The target is a BPSL0761 family protein from Burkholderiaceae.

Target sequence: MMTIPTERTKAVLDTRDFLKILSNAEEVTIPGLVQSVATSLLRHYPLVVDLDISASVLPSIWASPLTLERDEKGVARALRATFRTSTDRK

Starting nanobody, numbered sequentially along its chain: QVQLQESGGGLVQAGGSLRLSCAASGSTLRGALVGWYRQAPGKQRELVAVIFSDITDYADSVKGRFTISRDNAKNTVYLQMDSLRPEDTAVYYCNAILPEDPKRSYWGQGTQVTVSS

The predicted pose of the binder on its target:
Amino acid sequence: MMTIPTERTKAVLDTRDFLKILSNAEEVTIPGLVQSVATSLLRHYPLVVDLDISASVLPSIWASPLTLERDEKGVARALRATFRTSTDRK
Amino acid sequence: QVQLQESGGGLVQAGGSLRLSCAASGSTLRGALVGWYRQAPGKQRELVAVIFSDITDYADSVKGRFTISRDNAKNTVYLQMDSLRPEDTAVYYCNAILPEDPKRSYWGQGTQVTVSS
């Protein structure tokens, strides 16, 4: 079933609230509660494709998942070049 | 100031039903982790049911008999208790943990439920 926008928005807001609770609350001792909540939240949580589409329309807010991958490769290439230049210079 | 008020307790015969309410003031229960706990004389307080958003879970001893629910418009969480047994006799408390201050939990004063044979 396709997630409608209200379901997606609710999943994001509920996930934010649950993460706040988990970050500082006393340990919750009901067996499987965290797994149950996580499973339910994931049902309508934004997909990678939702982020890609959102980034194409609102690039000041979202980066494309592919852009994140390219940026990581660029940083690694730059670091290698820096190390090579440093050792070549004497 | 956040306050929780339980209501709906009382005396009921075994097999009967009660609906407990936990009404909040001073903050919304939207986004809160809300639980019902109970404590019988001489026993430790135990978790009975919990709700977060539309997600619920229950202690094994009450599954199939108790239902927790929330009405955000009334800022109230309910515990529908069906097929009550003498073992369910206890003071029932609601507890809330709010995302804006998760280090602090709020407790109501409790409501007495007594189930007679």

All structures and binding effects here are predictions, so experiments might show something different.

Does L33R+P102I gain or lose affinity relative to the starting nanobody? It is predicted to lose a great deal. Binder L33 in CDR1 rests on target I21, and P102 in CDR3 lies against target K20, I21 and N24. With both replaced, no reliable bound arrangement emerges. A charge beside the hydrophobic I21 may be costly, but the two mutations are not tested apart.

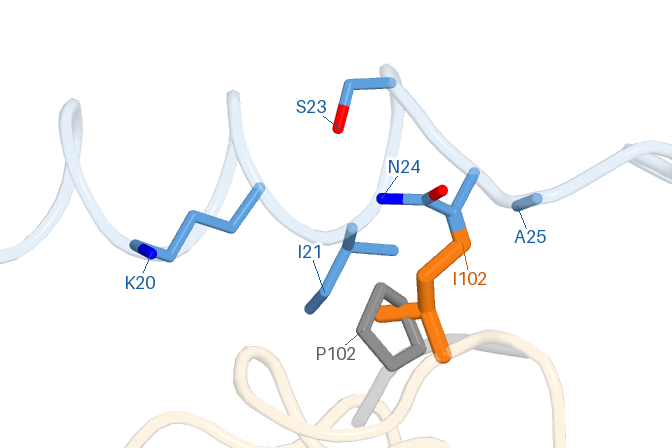
P102I is shown near target K20, I21 and N24, with the old side chain gray, the new one orange and target residues blue. Throughout, dashed lines are the polar contacts of just the one model drawn; the text follows the consensus of the predictions, so the two can differ.

Would D57F change how the nanobody binds? Yes, it is predicted to bind more strongly, and becomes the best design so far. The CDR2 aspartate only grazes target P31 and L33, whereas phenylalanine lies against target I30, G32 and L33. A ring probably suits this nonpolar patch better than a charge does.

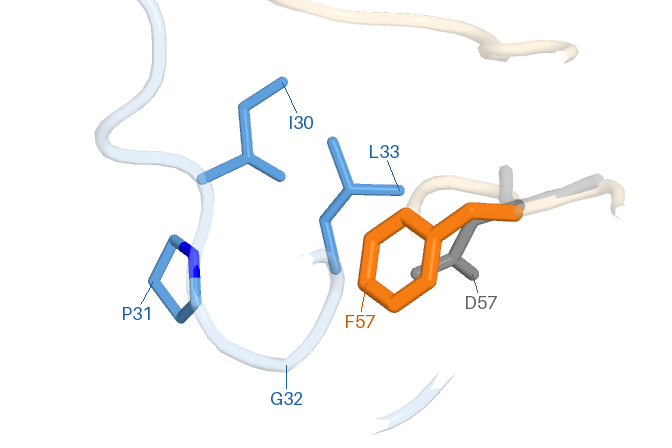
D57F is shown with target I30, P31, G32 and L33.

Is S53E+L98E a better binder than the best design so far? No, it is predicted to be poorer. Binder S53 in CDR2 hydrogen-bonds to target K10 and D14. Glutamate gives up those bonds and brings a negative charge near target D14 and D17, which likely repel it. In CDR3, position 98 only brushes target I21 either way, while binder E100 gains a salt bridge to target K20 but also nears D17.

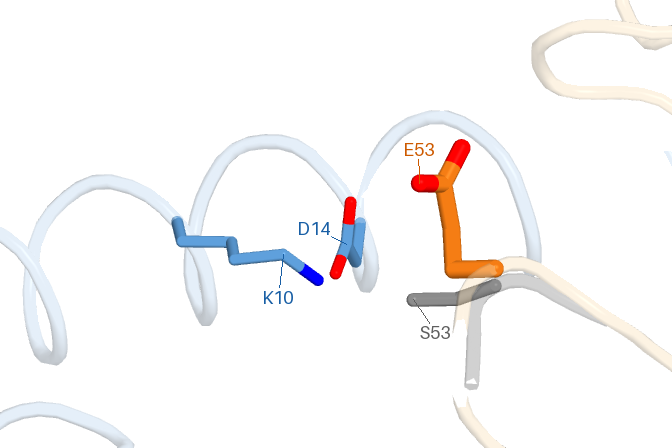
S53E is shown with target K10 and D14.

Does L33Y gain or lose affinity? Neither, by the prediction, so leucine stays. Both side chains touch target I21, V28 and L33. Binder Y37 and S105 gain hydrogen bonds to target E27, but binder F57 leaves target I30 and P102 leaves target I21, so the shifts may cancel.

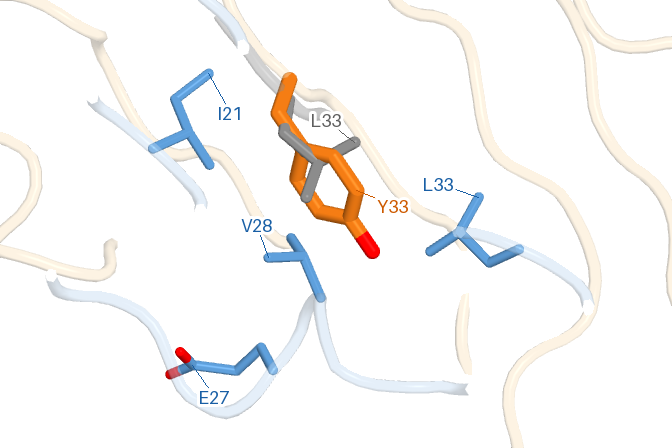
Binder L33Y is shown with target I21, E27, V28 and L33.

Would F52W+S53H bind any differently from the best design so far? Yes, far more weakly in the prediction, with no dependable complex. Binder F52 in CDR2 nestles among target D14, D17, F18, I21 and V37. Tryptophan may be too large for that space, though the serine that bonds to target K10 and D14 is replaced at the same time.

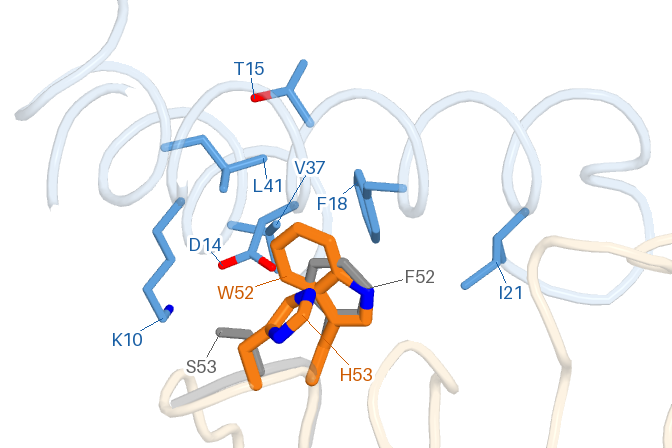
F52W+S53H is laid onto the earlier design's pose, near target K10, D14, F18, I21 and V37.

Does S53E alone make a better binder? No, it is predicted to make a far poorer one. The serine's bonds to target K10 and D14 are gone, and the nanobody cannot be placed with confidence. This supports the idea that an acid is unwelcome beside D14. The contacts do not explain why the loss is milder alongside L98E.

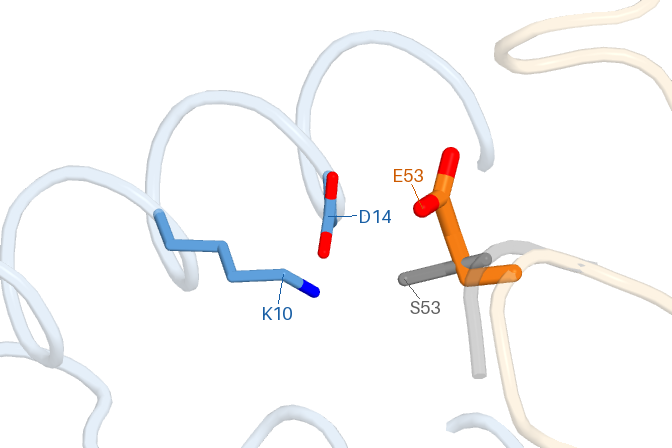
S53E is shown beside target K10 and D14.

Does D54I gain or lose affinity? It is predicted to lose. Binder D54 in CDR2 forms a salt bridge with target K10, while isoleucine finds no lasting partner. The charge pair appears to be worth keeping.

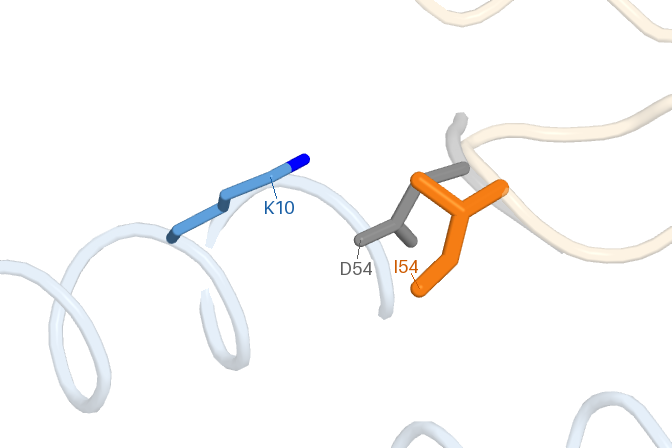
D54I is shown with target K10.

Would G31S make any difference to binding? Essentially none is predicted, and glycine stays. The CDR1 glycine skims target D17 and I21. Serine hydrogen-bonds to D17, and binder F57 picks up target S36. A new hydrogen bond may earn little when it merely replaces one to water.

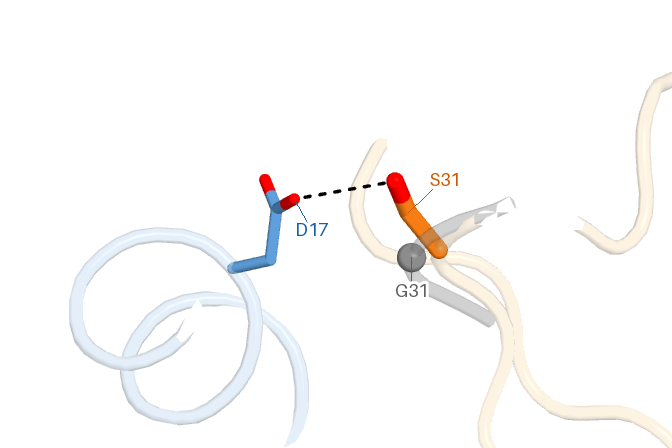
G31S is shown with target D17.

Is F52K+D54E a better binder than the best design so far? No, it is predicted to be far poorer, with no convincing way to dock. Glutamate keeps the charge that pairs with target K10, whereas lysine puts a charge where a ring met target F18, I21 and V37. F52K is thus the likelier cause, although this candidate does not isolate it.

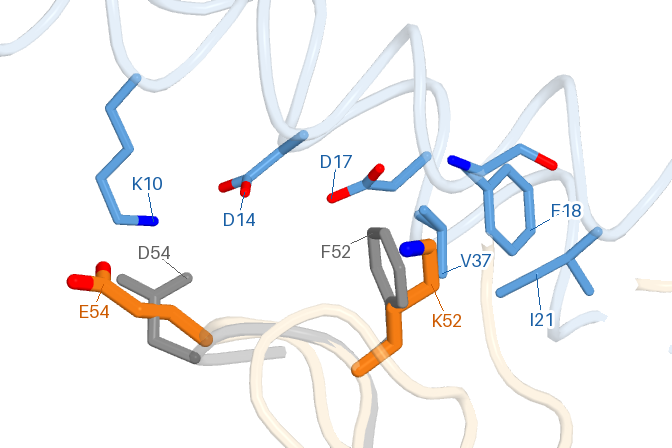
F52K+D54E is laid onto the earlier design's pose, near target K10, D14, F18, I21 and V37.

Does S53H+I97R gain or lose affinity? It is predicted to gain, and both mutations join D57F in the best design so far. Histidine hydrogen-bonds to target D14 and D17, where serine reached K10 and D14. In CDR3, arginine keeps isoleucine's contact with target I21, adds V28 and bonds to the backbone of E27. Binder E100 also pairs with target K20, while binder P102 leaves K20 and I21. Both new side chains can donate hydrogen bonds to target oxygens, which plausibly helps, but neither can take the credit alone.

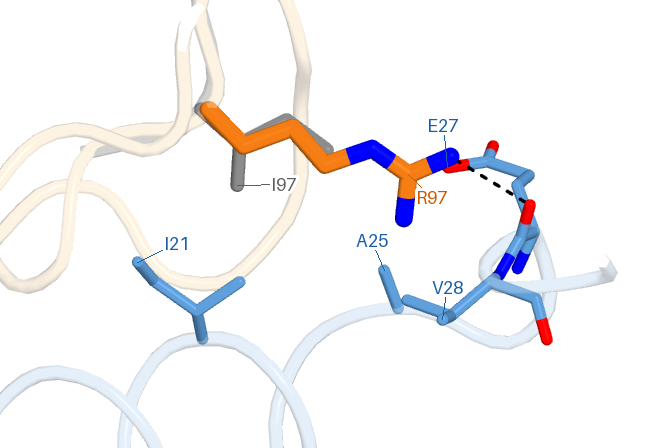
I97R is shown with target I21, A25, E27 and V28.

Would L33F alter binding? Yes, it is predicted to weaken it greatly. Phenylalanine touches target F18, I21 and L33, just as leucine now does, and binder E100 loses its salt bridge to target K20. These contacts hardly explain so large a drop, though the rigid ring may fit poorly.

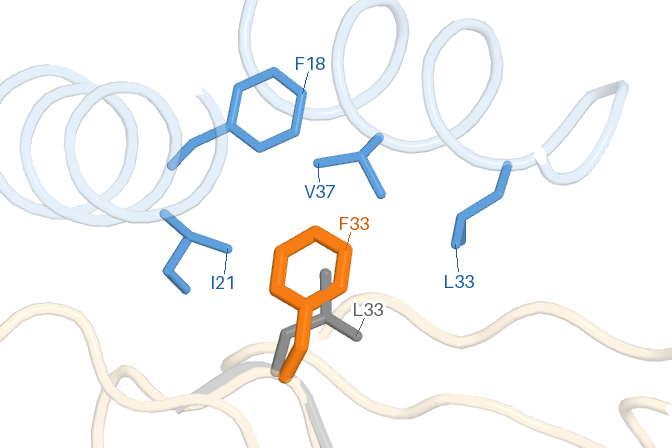
Binder L33F is shown with target F18, I21, L33 and V37.

Is the F57T version a better binder? No, it is predicted to be poorer. Binder F57 covers target G32, L33 and S36, while the shorter threonine scarcely reaches the latter two. As with the original aspartate, a small polar side chain seems to leave this patch unused.

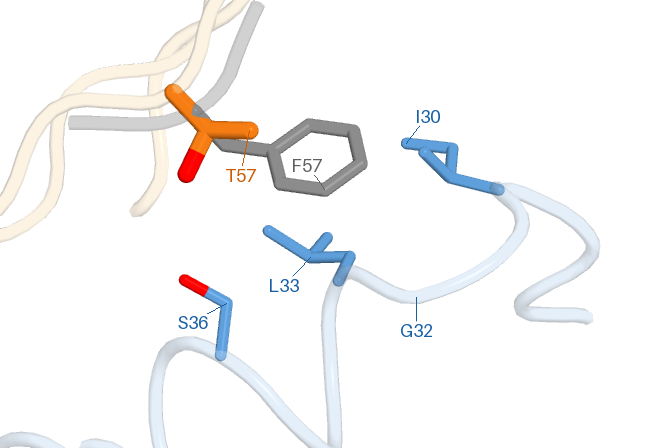
F57T is shown with target I30, G32, L33 and S36.

Does L33P gain or lose affinity? It is predicted to lose heavily, leaving no trustworthy complex. Proline lacks leucine's reach toward target F18, I21 and L33, and may also distort the binder's backbone.

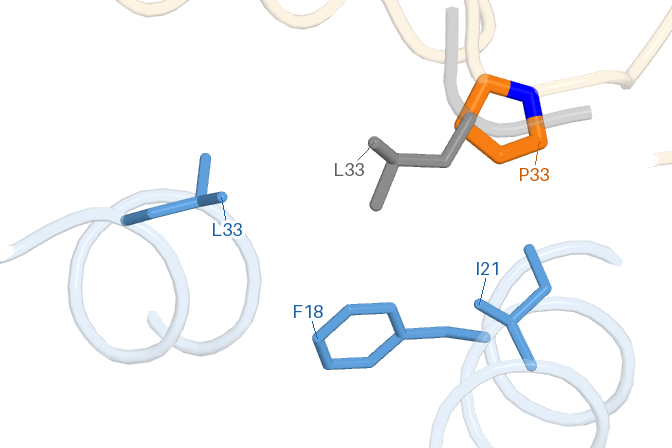
Binder L33P is shown with target F18, I21 and L33.

Would P102T bind any differently from the best design so far? Yes, more strongly in the prediction, so it is carried forward. Proline leans on target N24, whereas threonine bonds backbone to backbone with target A25. The backbones of binder D101 and R104 now bond to target N24, and that of S105 to target E26. Removing proline restores an amide hydrogen and frees the chain, which may let CDR3 line up with this target loop.

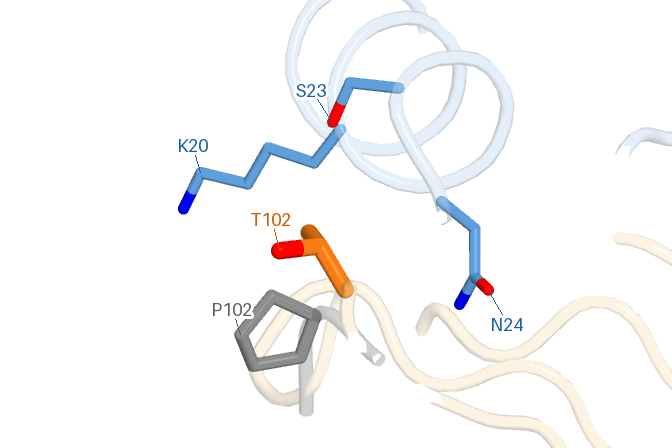
P102T is shown with target K20, S23 and N24.

Is L33M+R97H a better binder? No, it is predicted to be far poorer. Methionine keeps target F18 but loses I21 and L33. Histidine keeps target I21 but loses V28 and arginine's bonds to the backbone of E26 and E27. The backbone bonds from binder T102, R104 and S105 vanish too. R97 may help anchor CDR3, though either mutation could drive the loss.

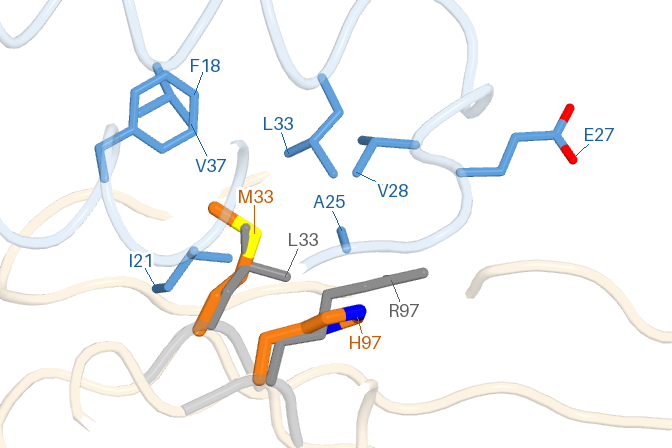
L33M+R97H is shown with target F18, I21, E27, V28 and L33.

Does L98Y gain or lose affinity? It is predicted to lose. Both side chains make only glancing contact with target I21, so the interface offers no clear explanation.

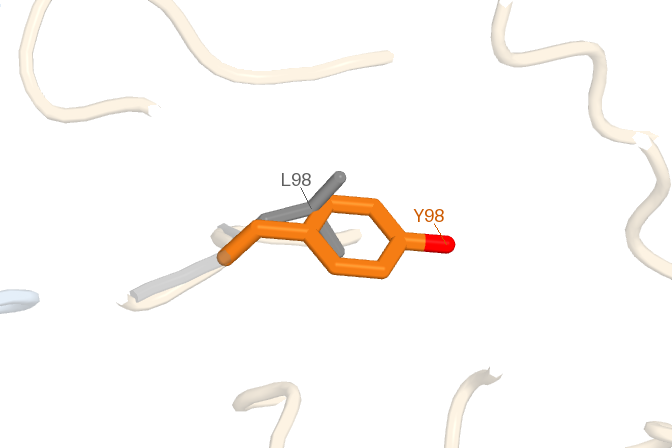
L98Y is shown with no target residue near enough to draw.

Would D54W+I55L change binding? Yes, it is predicted to weaken it. Tryptophan rests on target K10 but cannot form aspartate's salt bridge. Leucine keeps target V37 and S40 but loses L41. Binder L33 and F52 also shed some contact, while F57 and T102 gain some. The lost charge pair echoes D54I, but I55L may contribute.

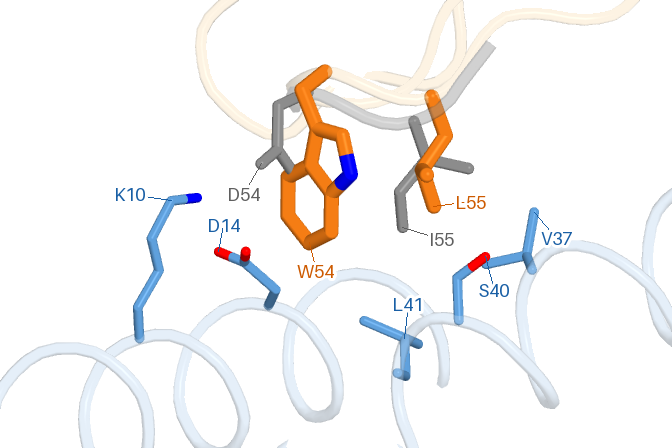
D54W+I55L is shown with target K10, D14, V37, S40 and L41.

Is F52S a better binder than the best design so far? No, it is predicted to be far poorer, with no credible bound structure. Binder F52 spans target D14, D17, F18, I21, V37 and L41, and a small serine probably leaves that central space empty.

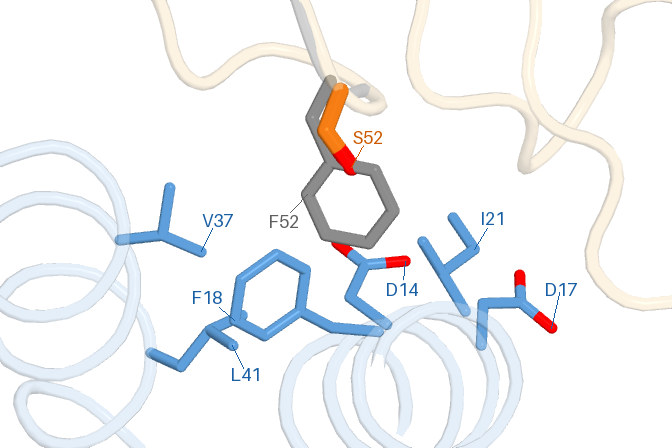
F52S is shown with target D14, D17, F18, I21, V37 and L41.

The best design overall carries S53H+D57F+I97R+P102T. It is predicted to bind far better than the start, with a confidently modelled interface.

Final sequence: QVQLQESGGGLVQAGGSLRLSCAASGSTLRGALVGWYRQAPGKQRELVAVIFHDITFYADSVKGRFTISRDNAKNTVYLQMDSLRPEDTAVYYCNARLPEDTKRSYWGQGTQVTVSS

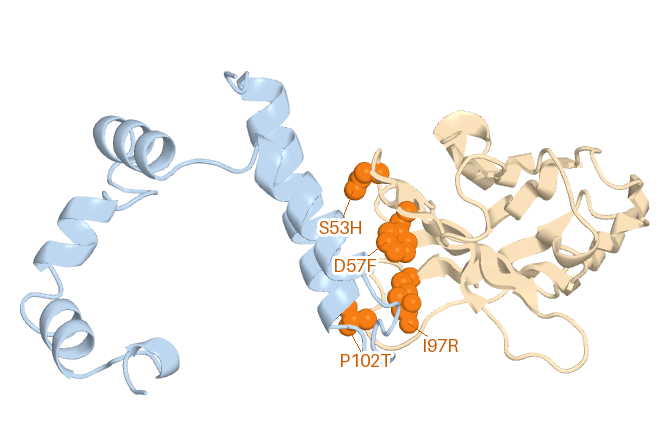
The final complex is shown with the target pale blue, the binder pale orange and the side chains that differ from the start as orange spheres.

Against this target, the predictions favor a closely fitted hydrophobic center, with binder F52 and L33 against target F18 and I21. Every candidate that replaces F52 fares far worse, and at binder position 33 only tyrosine matches leucine among the residues tried. Nearby, they favor a large nonpolar side chain such as phenylalanine at binder position 57, over target G32 and L33, with binder I55 retained against target V37, S40 and L41.

Around that center, the predictions favor an aspartate at binder position 54 for target K10, and hydrogen-bond donors at 53 and 97: histidine toward target D14 and D17, together with arginine toward the backbone of target E26 and E27. Threonine is preferred to proline at binder position 102, where CDR3 runs along target N24 to E26, and binder L98 is best left alone. The changes to avoid in the binder are an acid at 53, a hydrophobic residue at 54, a small polar residue at 52 or 57, phenylalanine or proline at 33, and probably any charge in the hydrophobic center.